Biochemist: A threonine near the N terminus of our target, the arginine repressor from Eubacteriales, sits ringed by side chains from two helices of a minibinder.

The target sequence is: MGRTTRQTKILEIISKKDIETQEELVAELKKANFDVTQATVSRDIKELGLIKVLGESRKYKYALEKTGNSNISVKLTNLFRESVISIESANNLIVVKTLSGSANAAAVMVDKSGYGGVLGCIAGDDTFLIVCKNEEVVDKVLEKLHDIIR

The starting binder, 86 residues long, is: SPEEEQLAKEKKLVSYMTIVLKTQFRMLRELHKKGELNEEKFKEYKEDLEELRELAKERVKNKKLREEFINYVEVMIKRGFNLLNQ

This is the structural model for those sequences.
């Protein structure tokens, strides 16, 4: 079993059980038939950005880092980059496809960026439209959006 | 209902697979920023993402949810390839 299957299982395990130590996580992975060492699990914890948080019982547990105090502009840009599926234009409209449920958050990034000549955005669930003043604005905005998702 | 419970479990699984996929893409971008992205590293990335695609085929029964995730895998493989060729 490869790295991404193992890392997916790690996230499943910590969502269902309060795992305090790397040794506990190794034990749970071995129960799930993954042949792992503490070194491998330590690397997975680092790659996934897992942190220890205080649980309800005053014991620490592994969890994904929450997005409370970070620079919101950077977070919105990262969300856009990671959620966008495709970007296309039709005349003065730009059509952005996203992961299901992500369109509104992705559109917020565009609204807050203040691109000149953008009249506004409207978002559904997996698609949002950018309404541009003219096609010259479309070209400029497309270039900026493509730079973000590179 | 059992059907609603299964769909909820599959949505959670897809969310975990998505986090893992995003992690692999972030790591690939870091290699690119350092000038360390090469064909061997891209091949490893592609194989990791293909593994997620196969996991989705195995464990996600809901057709719409599965197809959306598989499409995301394909998009992110292409974006990794574009990084390699910059």
């Amino acid at each position: 079993m490869g790295r991404t299957t193992r890392q997916t299982k790690i996230l499943e395990i910590i969502s269902k059980k309060d795992i305090e130590t790397q040794e506990e996580l190794v034990a749970e992975l071995k129960k799930a038939n993954f042949d792992v060492t503490q070194a491998t699990v330590s690397r997975d914890i680092k790659e996934l950005g897992l942190i220890k948080v205080l649980g309800e019982s005053r014991k620490y547990k592994y969890a994904l880092e929450k997005t409370g105090n970070s620079n919101i502009s950077v977070k919105l840009t990262n969300l856009f980059r990671e959620s966008v599926i495709s970007i296309e234009s039709a005349n003065n409209l730009i059509v952005v496809k996203t992961l299901s449920g992500s369109a509104n958050a992705a559109a917020v990034m565009v609204d807050k960026s203040g691109y000149g000549g953008v009249l506004g955005c409207i978002a559904g669930d997996d698609t949002f439209l950018i309404v541009c003043k003219n096609e010259e604005v479309v070209d400029k905005v497309l270039e900026k959006l493509h730079d973000i998702i590179r | 209902s059992p059907e609603e419970e299964q769909l909820a479990k599959e949505k959670k699984l897809v969310s975990y697979m998505t986090i893992v996929l995003k992690t692999q893409f972030r790591m690939l971008r870091e290699l690119h920023k350092k000038g360390e992205l090469n064909e061997e590293k891209f091949k490893e990335y592609k194989e990791d993402l293909e593994e997620l695609r196969e996991l989705a085929k195995e464990r996600v029964k809901n057709k719409k949810l599965r197809e959306e995730f598989i499409n995301y895998v394909e998009v992110m493989i292409k974006r990794g390839f574009n990084l390699l060729n910059q």

How do they fit together?

Structural biologist: All structures and binding changes here are computed, not measured. That threonine, Thr4, meets binder Val20 and Gln24 from helix 1, and Asp48, Glu51 and Leu52 from helix 2. Binder helix 3 reaches a separate target patch around Ile85 and Leu99.

Biochemist: What do Asp48Thr and Leu52Ile do in helix 2?

Structural biologist: Predicted affinity decreases sharply. Both original residues rest against target Thr4, and Asp48 forms a salt bridge with target Arg3. The variant has no reliable placement, perhaps because threonine lacks the charge, though either edit could be responsible.

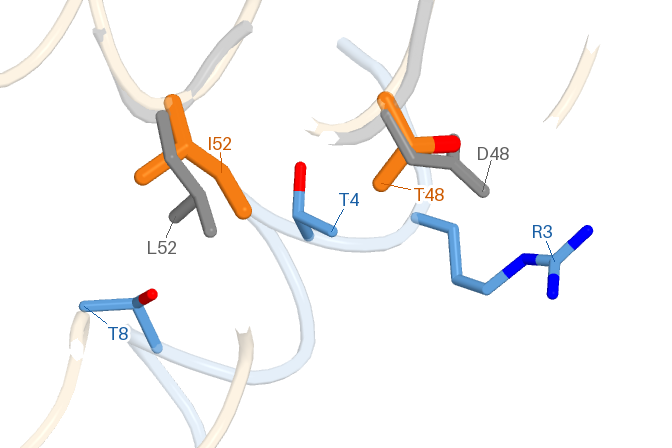
Asp48Thr and Leu52Ile overlaid on the earlier pose, with old side chains gray, new ones orange, and target Arg3, Thr4 and Thr8 blue. Throughout, dashed lines are the polar contacts of just the one model drawn; the text follows the consensus of the predictions, so the two can differ.

Biochemist: How about Met17Ala, Thr18Gln and Gln86Asn?

Structural biologist: Predicted affinity is lower than for the start, which remains the running best. Gln18 reaches target Leu99, while positions 17 and 86 are marginal before and after. Binder Gln24 loses its hydrogen bond to target Gln7, which may outweigh the added contact.

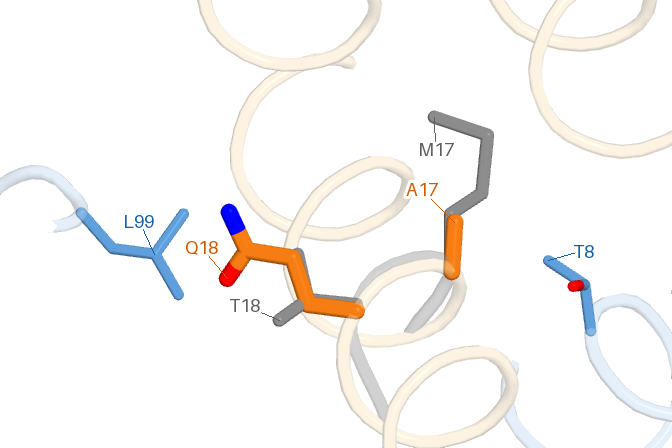
Met17Ala and Thr18Gln with target Thr8 and Leu99.

Biochemist: And Met76Phe, in helix 3?

Structural biologist: Predicted affinity increases greatly, making this the running best. Neither side chain holds a target contact. Binder Arg26 trades its salt bridge with target Glu82 for a hydrogen bond to the backbone of target Glu47, and binder Arg29 leaves target Arg81 and Arg150. The benefit seems indirect, and these contacts don't clearly explain it.

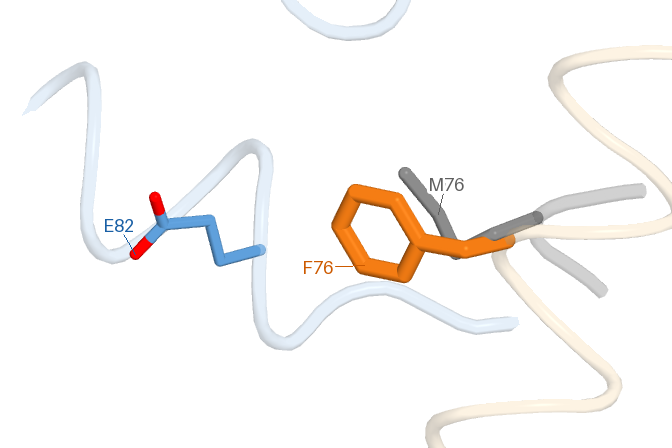
Met76Phe with target Glu82.

Biochemist: With Phe76 in place, what does Tyr16Arg do?

Structural biologist: Predicted affinity is about the same, so tyrosine stays. Arginine likewise lies against target Leu11 and Glu12 and hydrogen-bonds to Ser15. Binder Thr23 gains contact with target Leu48, possibly offsetting the lost salt bridge between binder Arg59 and target Glu12.

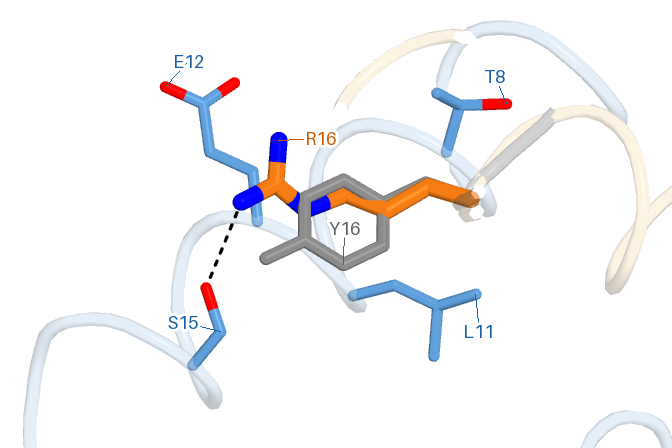
Tyr16Arg with target Thr8, Leu11, Glu12 and Ser15, the old binder overlaid on the new pose.

Biochemist: What about Leu13Met, Ile19Val and Met27Phe along helix 1?

Structural biologist: This design has lower predicted affinity and is dropped. The target partners are unchanged: Glu12 for position 13, Leu11 and Leu64 for 19, and Glu47 for 27. Valine may fill its hydrophobic patch less fully, but the contacts don't single out a cause.

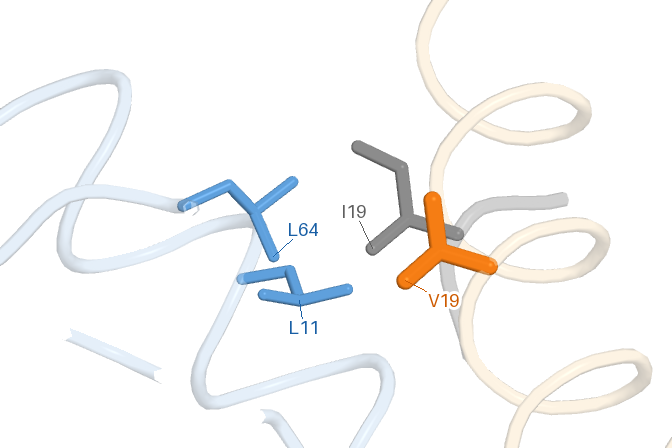
Ile19Val with target Leu11 and Leu64.

Biochemist: Suppose Lys22Arg comes with the reversal Phe76Met?

Structural biologist: Predicted affinity decreases, so neither is kept. Arg22 touches target Glu82, whereas the running best's lysine has no stable partner. Met76 stays off the target, and binder Arg29 recovers its starting contacts. Given the earlier single edit, losing phenylalanine is the likely cost.

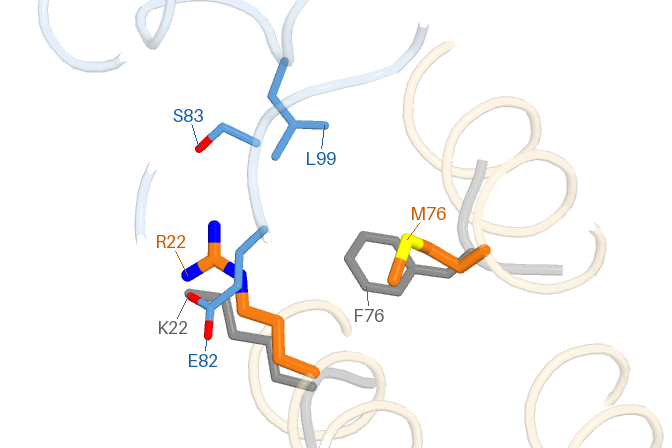
Lys22Arg and Phe76Met with target Glu82, Ser83 and Leu99.

Biochemist: And Tyr72Met with Phe76Glu?

Structural biologist: Predicted affinity is higher, and both edits enter the running best. Tyr72 has already lost its starting contacts, and neither helix 3 position engages the target steadily before or after. Binder Gln24 loses a hydrogen bond to target Arg3, which leaves the gain unexplained.

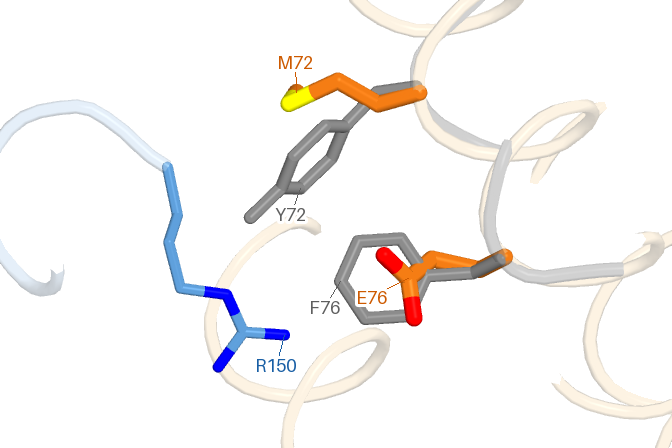
Tyr72Met and Phe76Glu with target Arg150, the old binder overlaid on the new pose.

Biochemist: How does Leu55Phe fare in helix 2?

Structural biologist: Predicted affinity decreases. Leucine spans target Thr5 and Thr8, while phenylalanine touches only Thr5. Binder Glu51 also loses its hydrogen bonds to that threonine, suggesting that the bulky ring disturbs the neighbouring polar contacts. Leucine stays.

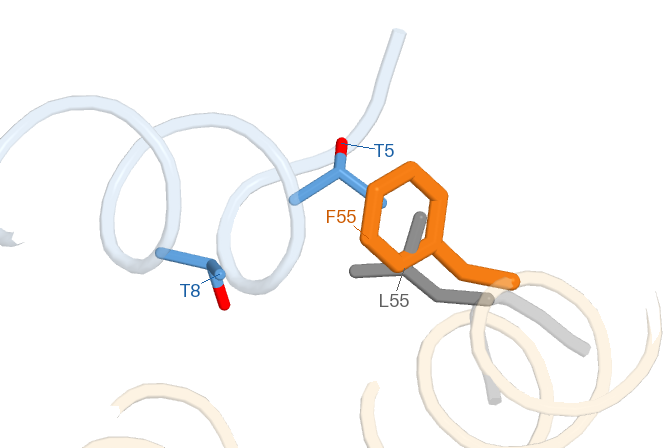
Leu55Phe with target Thr5 and Thr8.

Biochemist: What of Leu52Tyr and Leu55Tyr together?

Structural biologist: Predicted affinity is again lower than for the running best. Tyr52 keeps contact with target Thr4 and adds a hydrogen bond to Thr8, but Tyr55 lets go of Thr8. Binder Asp48 loses its hold on target Thr4, and binder Glu51 its bond to target Gly2. The rings probably crowd this helix end.

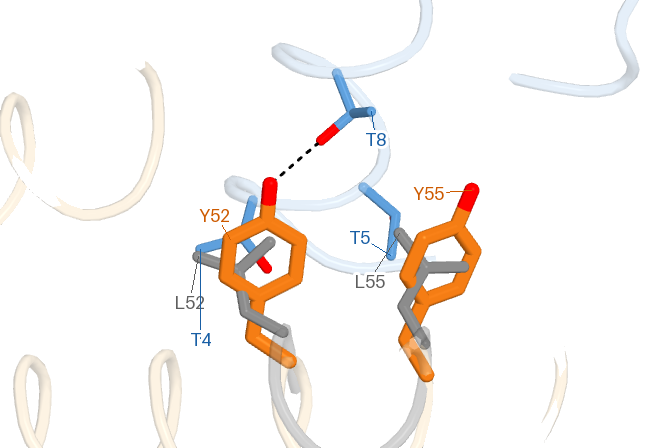
Leu52Tyr and Leu55Tyr with target Thr4, Thr5 and Thr8, the old binder overlaid on the new pose.

Biochemist: What happens with Leu13His, Lys22Arg and Gln24Asn?

Structural biologist: Predicted affinity decreases, and the design is set aside. Positions 13 and 22 make little or no contact either way. Asn24 hydrogen-bonds to target Arg3 but gives up Thr4 and Gln7, plausibly because it is shorter. Binder Thr23 and Arg26 also lose target Glu47.

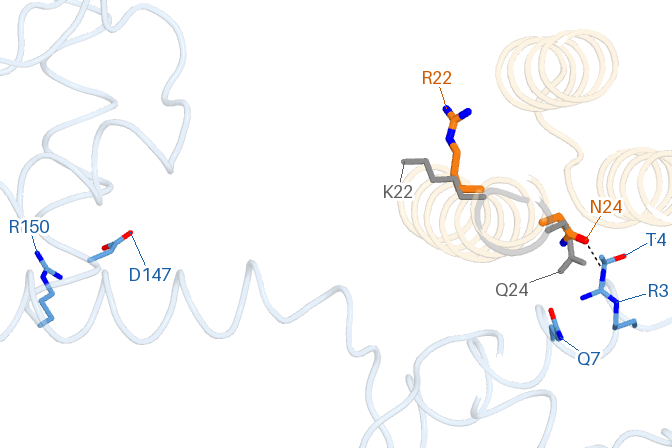
Gln24Asn and Lys22Arg with target Arg3, Thr4, Gln7, Asp147 and Arg150.

Biochemist: And Ile19Lys, Val20Gln and Met27Arg?

Structural biologist: Predicted affinity is far lower, with no dependable binding arrangement. In the running best, Ile19 covers target Leu11 and Leu64, Val20 nestles among target Thr4, Gln7 and Thr8, and Met27 meets target Glu47. Burying long polar side chains at 19 and 20 is probably costly, since they must shed water.

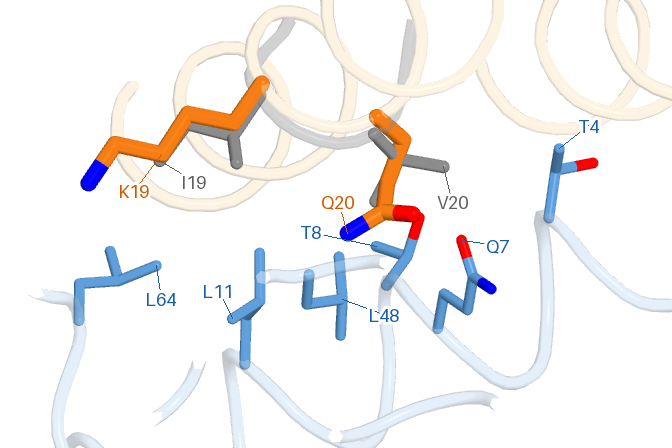
Val20Gln and Ile19Lys overlaid on the earlier pose, with target Thr4, Gln7, Thr8, Leu11, Leu48 and Leu64.

Biochemist: What comes of Met17Leu, Asp48Glu and Leu55Asp?

Structural biologist: There is a large decrease in predicted affinity, and the binder's position becomes uncertain. Met17 only grazes target Thr8. Glutamate keeps the charge at 48 but may be too long to engage target Arg3 and Thr4 together, while Asp55 puts a charge where leucine covers target Thr5 and Thr8. None is kept.

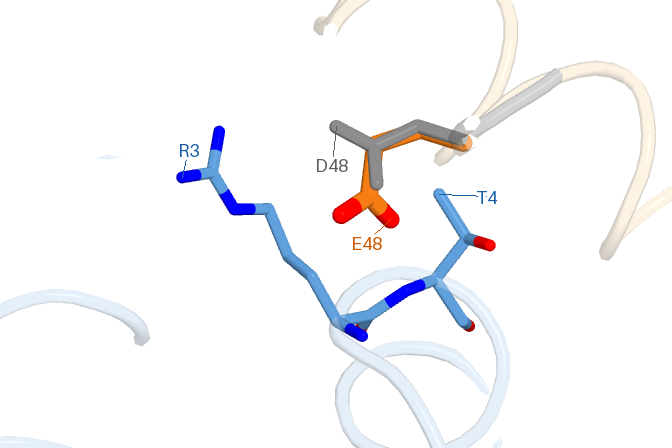
Asp48Glu overlaid on the earlier pose, with target Arg3 and Thr4.

Biochemist: How about Glu76Leu alone?

Structural biologist: Predicted affinity is essentially unchanged, so Glu76 stays. Neither residue makes lasting contact with the target, and the negative charge appears dispensable.

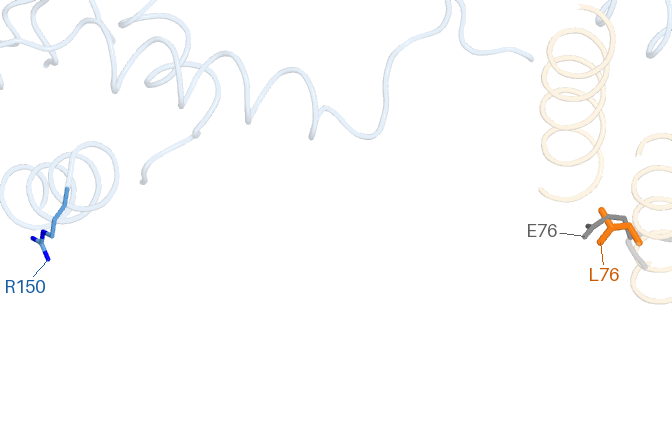
Glu76Leu with target Arg150.

Biochemist: And Leu13Pro, Ile19Val and Arg59Ala?

Structural biologist: Predicted affinity decreases steeply, and the running best stands. Val19 still meets target Leu11 and Leu64, but alanine removes the salt bridge to target Glu12. Proline loses leucine's faint contacts and, lacking a backbone amide hydrogen, may distort helix 1. Their shares can't be separated.

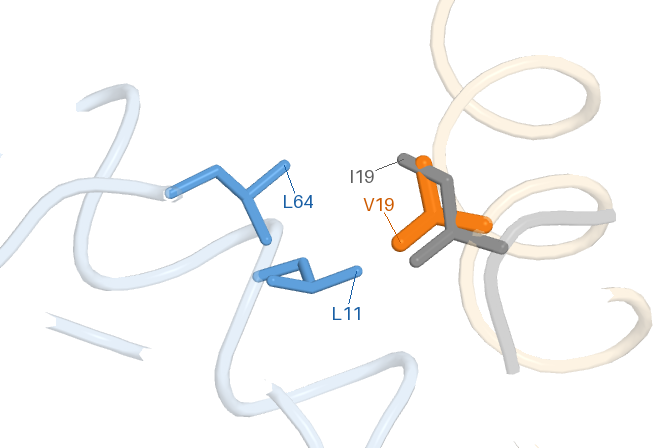
Ile19Val with target Leu11 and Leu64.

Biochemist: What does Gln24Leu do by itself?

Structural biologist: Predicted affinity is much lower, so glutamine stays. Leucine still touches target Thr4 but cannot hydrogen-bond to Gln7, and the binder shifts. Together with the asparagine design, this suggests the position needs both glutamine's reach and its amide.

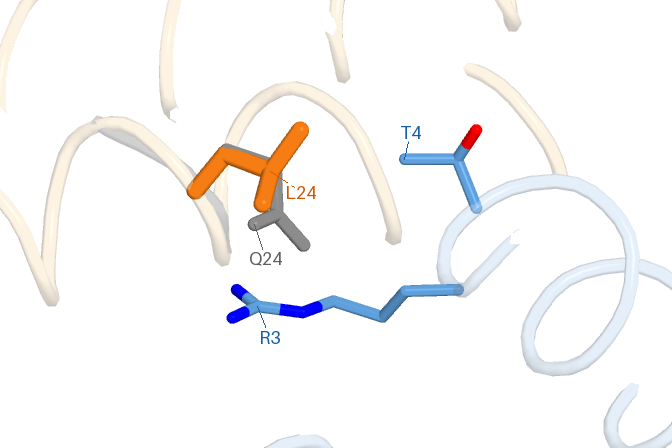
Gln24Leu with target Arg3 and Thr4, the old binder overlaid on the new pose.

Biochemist: What about Glu76His and Arg79Leu?

Structural biologist: Predicted affinity holds about level, and neither is adopted. Position 76 remains off the target, Leu79 loses a glancing contact with target Arg150, and binder Gln24 regains a hydrogen bond to target Arg3. This part of helix 3 seems to contribute little directly.

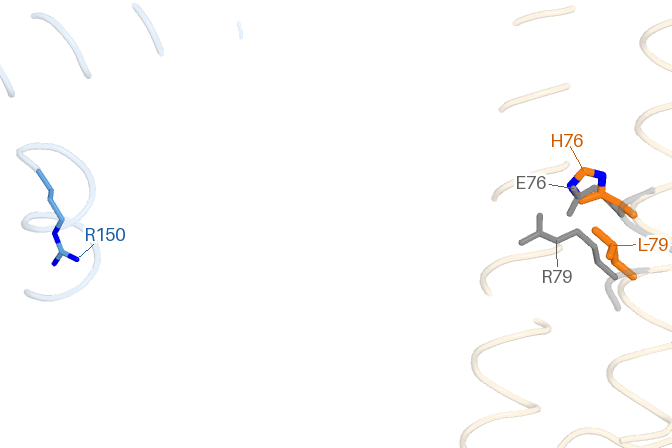
Glu76His and Arg79Leu with target Arg150.

Biochemist: How do Asp48Asn and Leu52Val fare?

Structural biologist: Predicted affinity decreases greatly, so both are discarded. Both positions still contact target Thr4, but neutral asparagine loses the salt bridge to target Arg3, and binder Gln24 loses its bond to target Gln7. Binder Glu44 pairs with Arg3 instead, apparently without compensating. That points to the charge at 48, although the smaller valine may contribute.

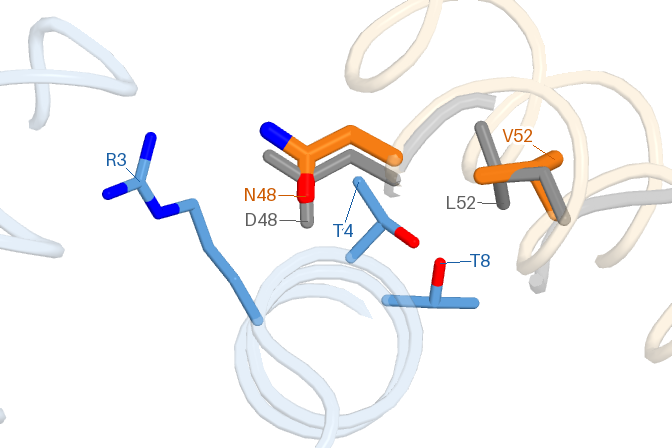
Asp48Asn and Leu52Val with target Arg3, Thr4 and Thr8.

Biochemist: And Lys11Glu, Tyr16Leu and Met27Lys?

Structural biologist: Predicted affinity increases, giving a new running best. Lys27 keeps methionine's contact with target Glu47 and adds a salt bridge, despite the positive target Arg3 nearby. Leu16 retains target Leu11 and Glu12 but loses Ser15, and binder position 11 has no stable contact either way. The salt bridge is a plausible cause, though no design isolates it.

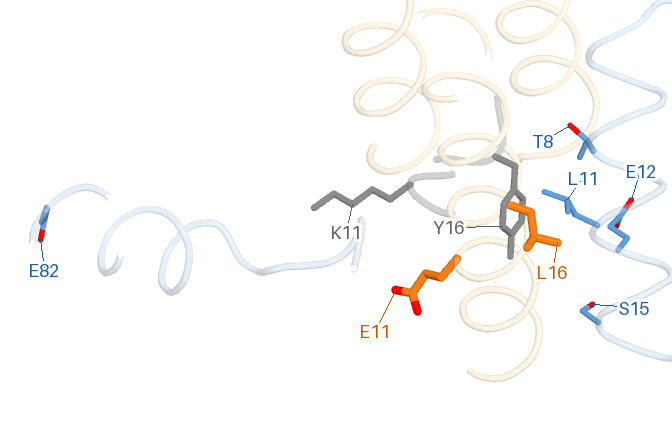
Tyr16Leu and Lys11Glu with target Thr8, Leu11, Glu12, Ser15 and Glu82.

Biochemist: What about Val20Lys, Arg29Gln and Glu51Arg?

Structural biologist: Predicted affinity is far lower, and no convincing complex emerges. Arg29 is already disengaged, but Glu51 hydrogen-bonds to the backbone of target Gly2 and Thr5, and to the Thr4 and Thr5 side chains. A carboxylate suits a helix's partly positive N-terminal end, so arginine probably fits poorly. Lysine may also overfill valine's niche.

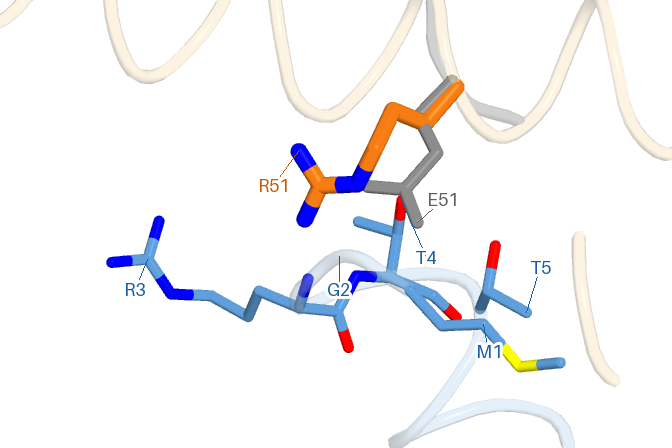
Glu51Arg overlaid on the earlier pose, with target Met1, Gly2, Arg3, Thr4 and Thr5.

Biochemist: Which design is best overall?

Structural biologist: The one carrying Lys11Glu, Tyr16Leu, Met27Lys, Tyr72Met and Met76Glu, the last by way of phenylalanine. Its predicted affinity is far higher than the start's, and its interface is modelled with confidence.

Its sequence is: SPEEEQLAKEEKLVSLMTIVLKTQFRKLRELHKKGELNEEKFKEYKEDLEELRELAKERVKNKKLREEFINMVEVEIKRGFNLLNQ

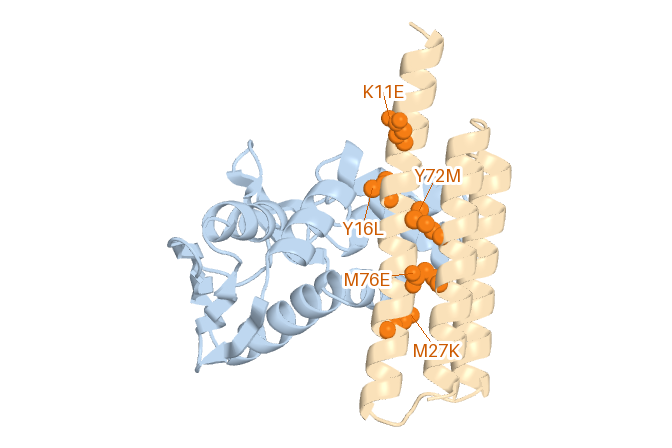
The whole final complex, target pale blue and binder pale orange, with side chains that differ from the start as orange spheres.

Biochemist: So what does this target want from a binder?

Structural biologist: The predictions favor a polar grip on the start of the target's first helix: binder Asp48 pairing with target Arg3, binder Glu51 capping the helix end, and binder Gln24 reaching target Gln7. Beside these they favor compact hydrophobic side chains, binder Ile19, Val20, Leu52 and Leu55, over the target's threonines, Leu11 and Leu64. At the edges, binder Lys27 and Arg59 complement target Glu47 and Glu12. Binder position 16 accepts varied side chains that cover target Leu11, while helix 3 seems to act indirectly.

Much of this is inferred from grouped edits, but the predictions argue against aromatic rings at 52 and 55, long polar residues at 19 and 20, proline in helix 1, and replacing Gln24 or the acids at 48 and 51.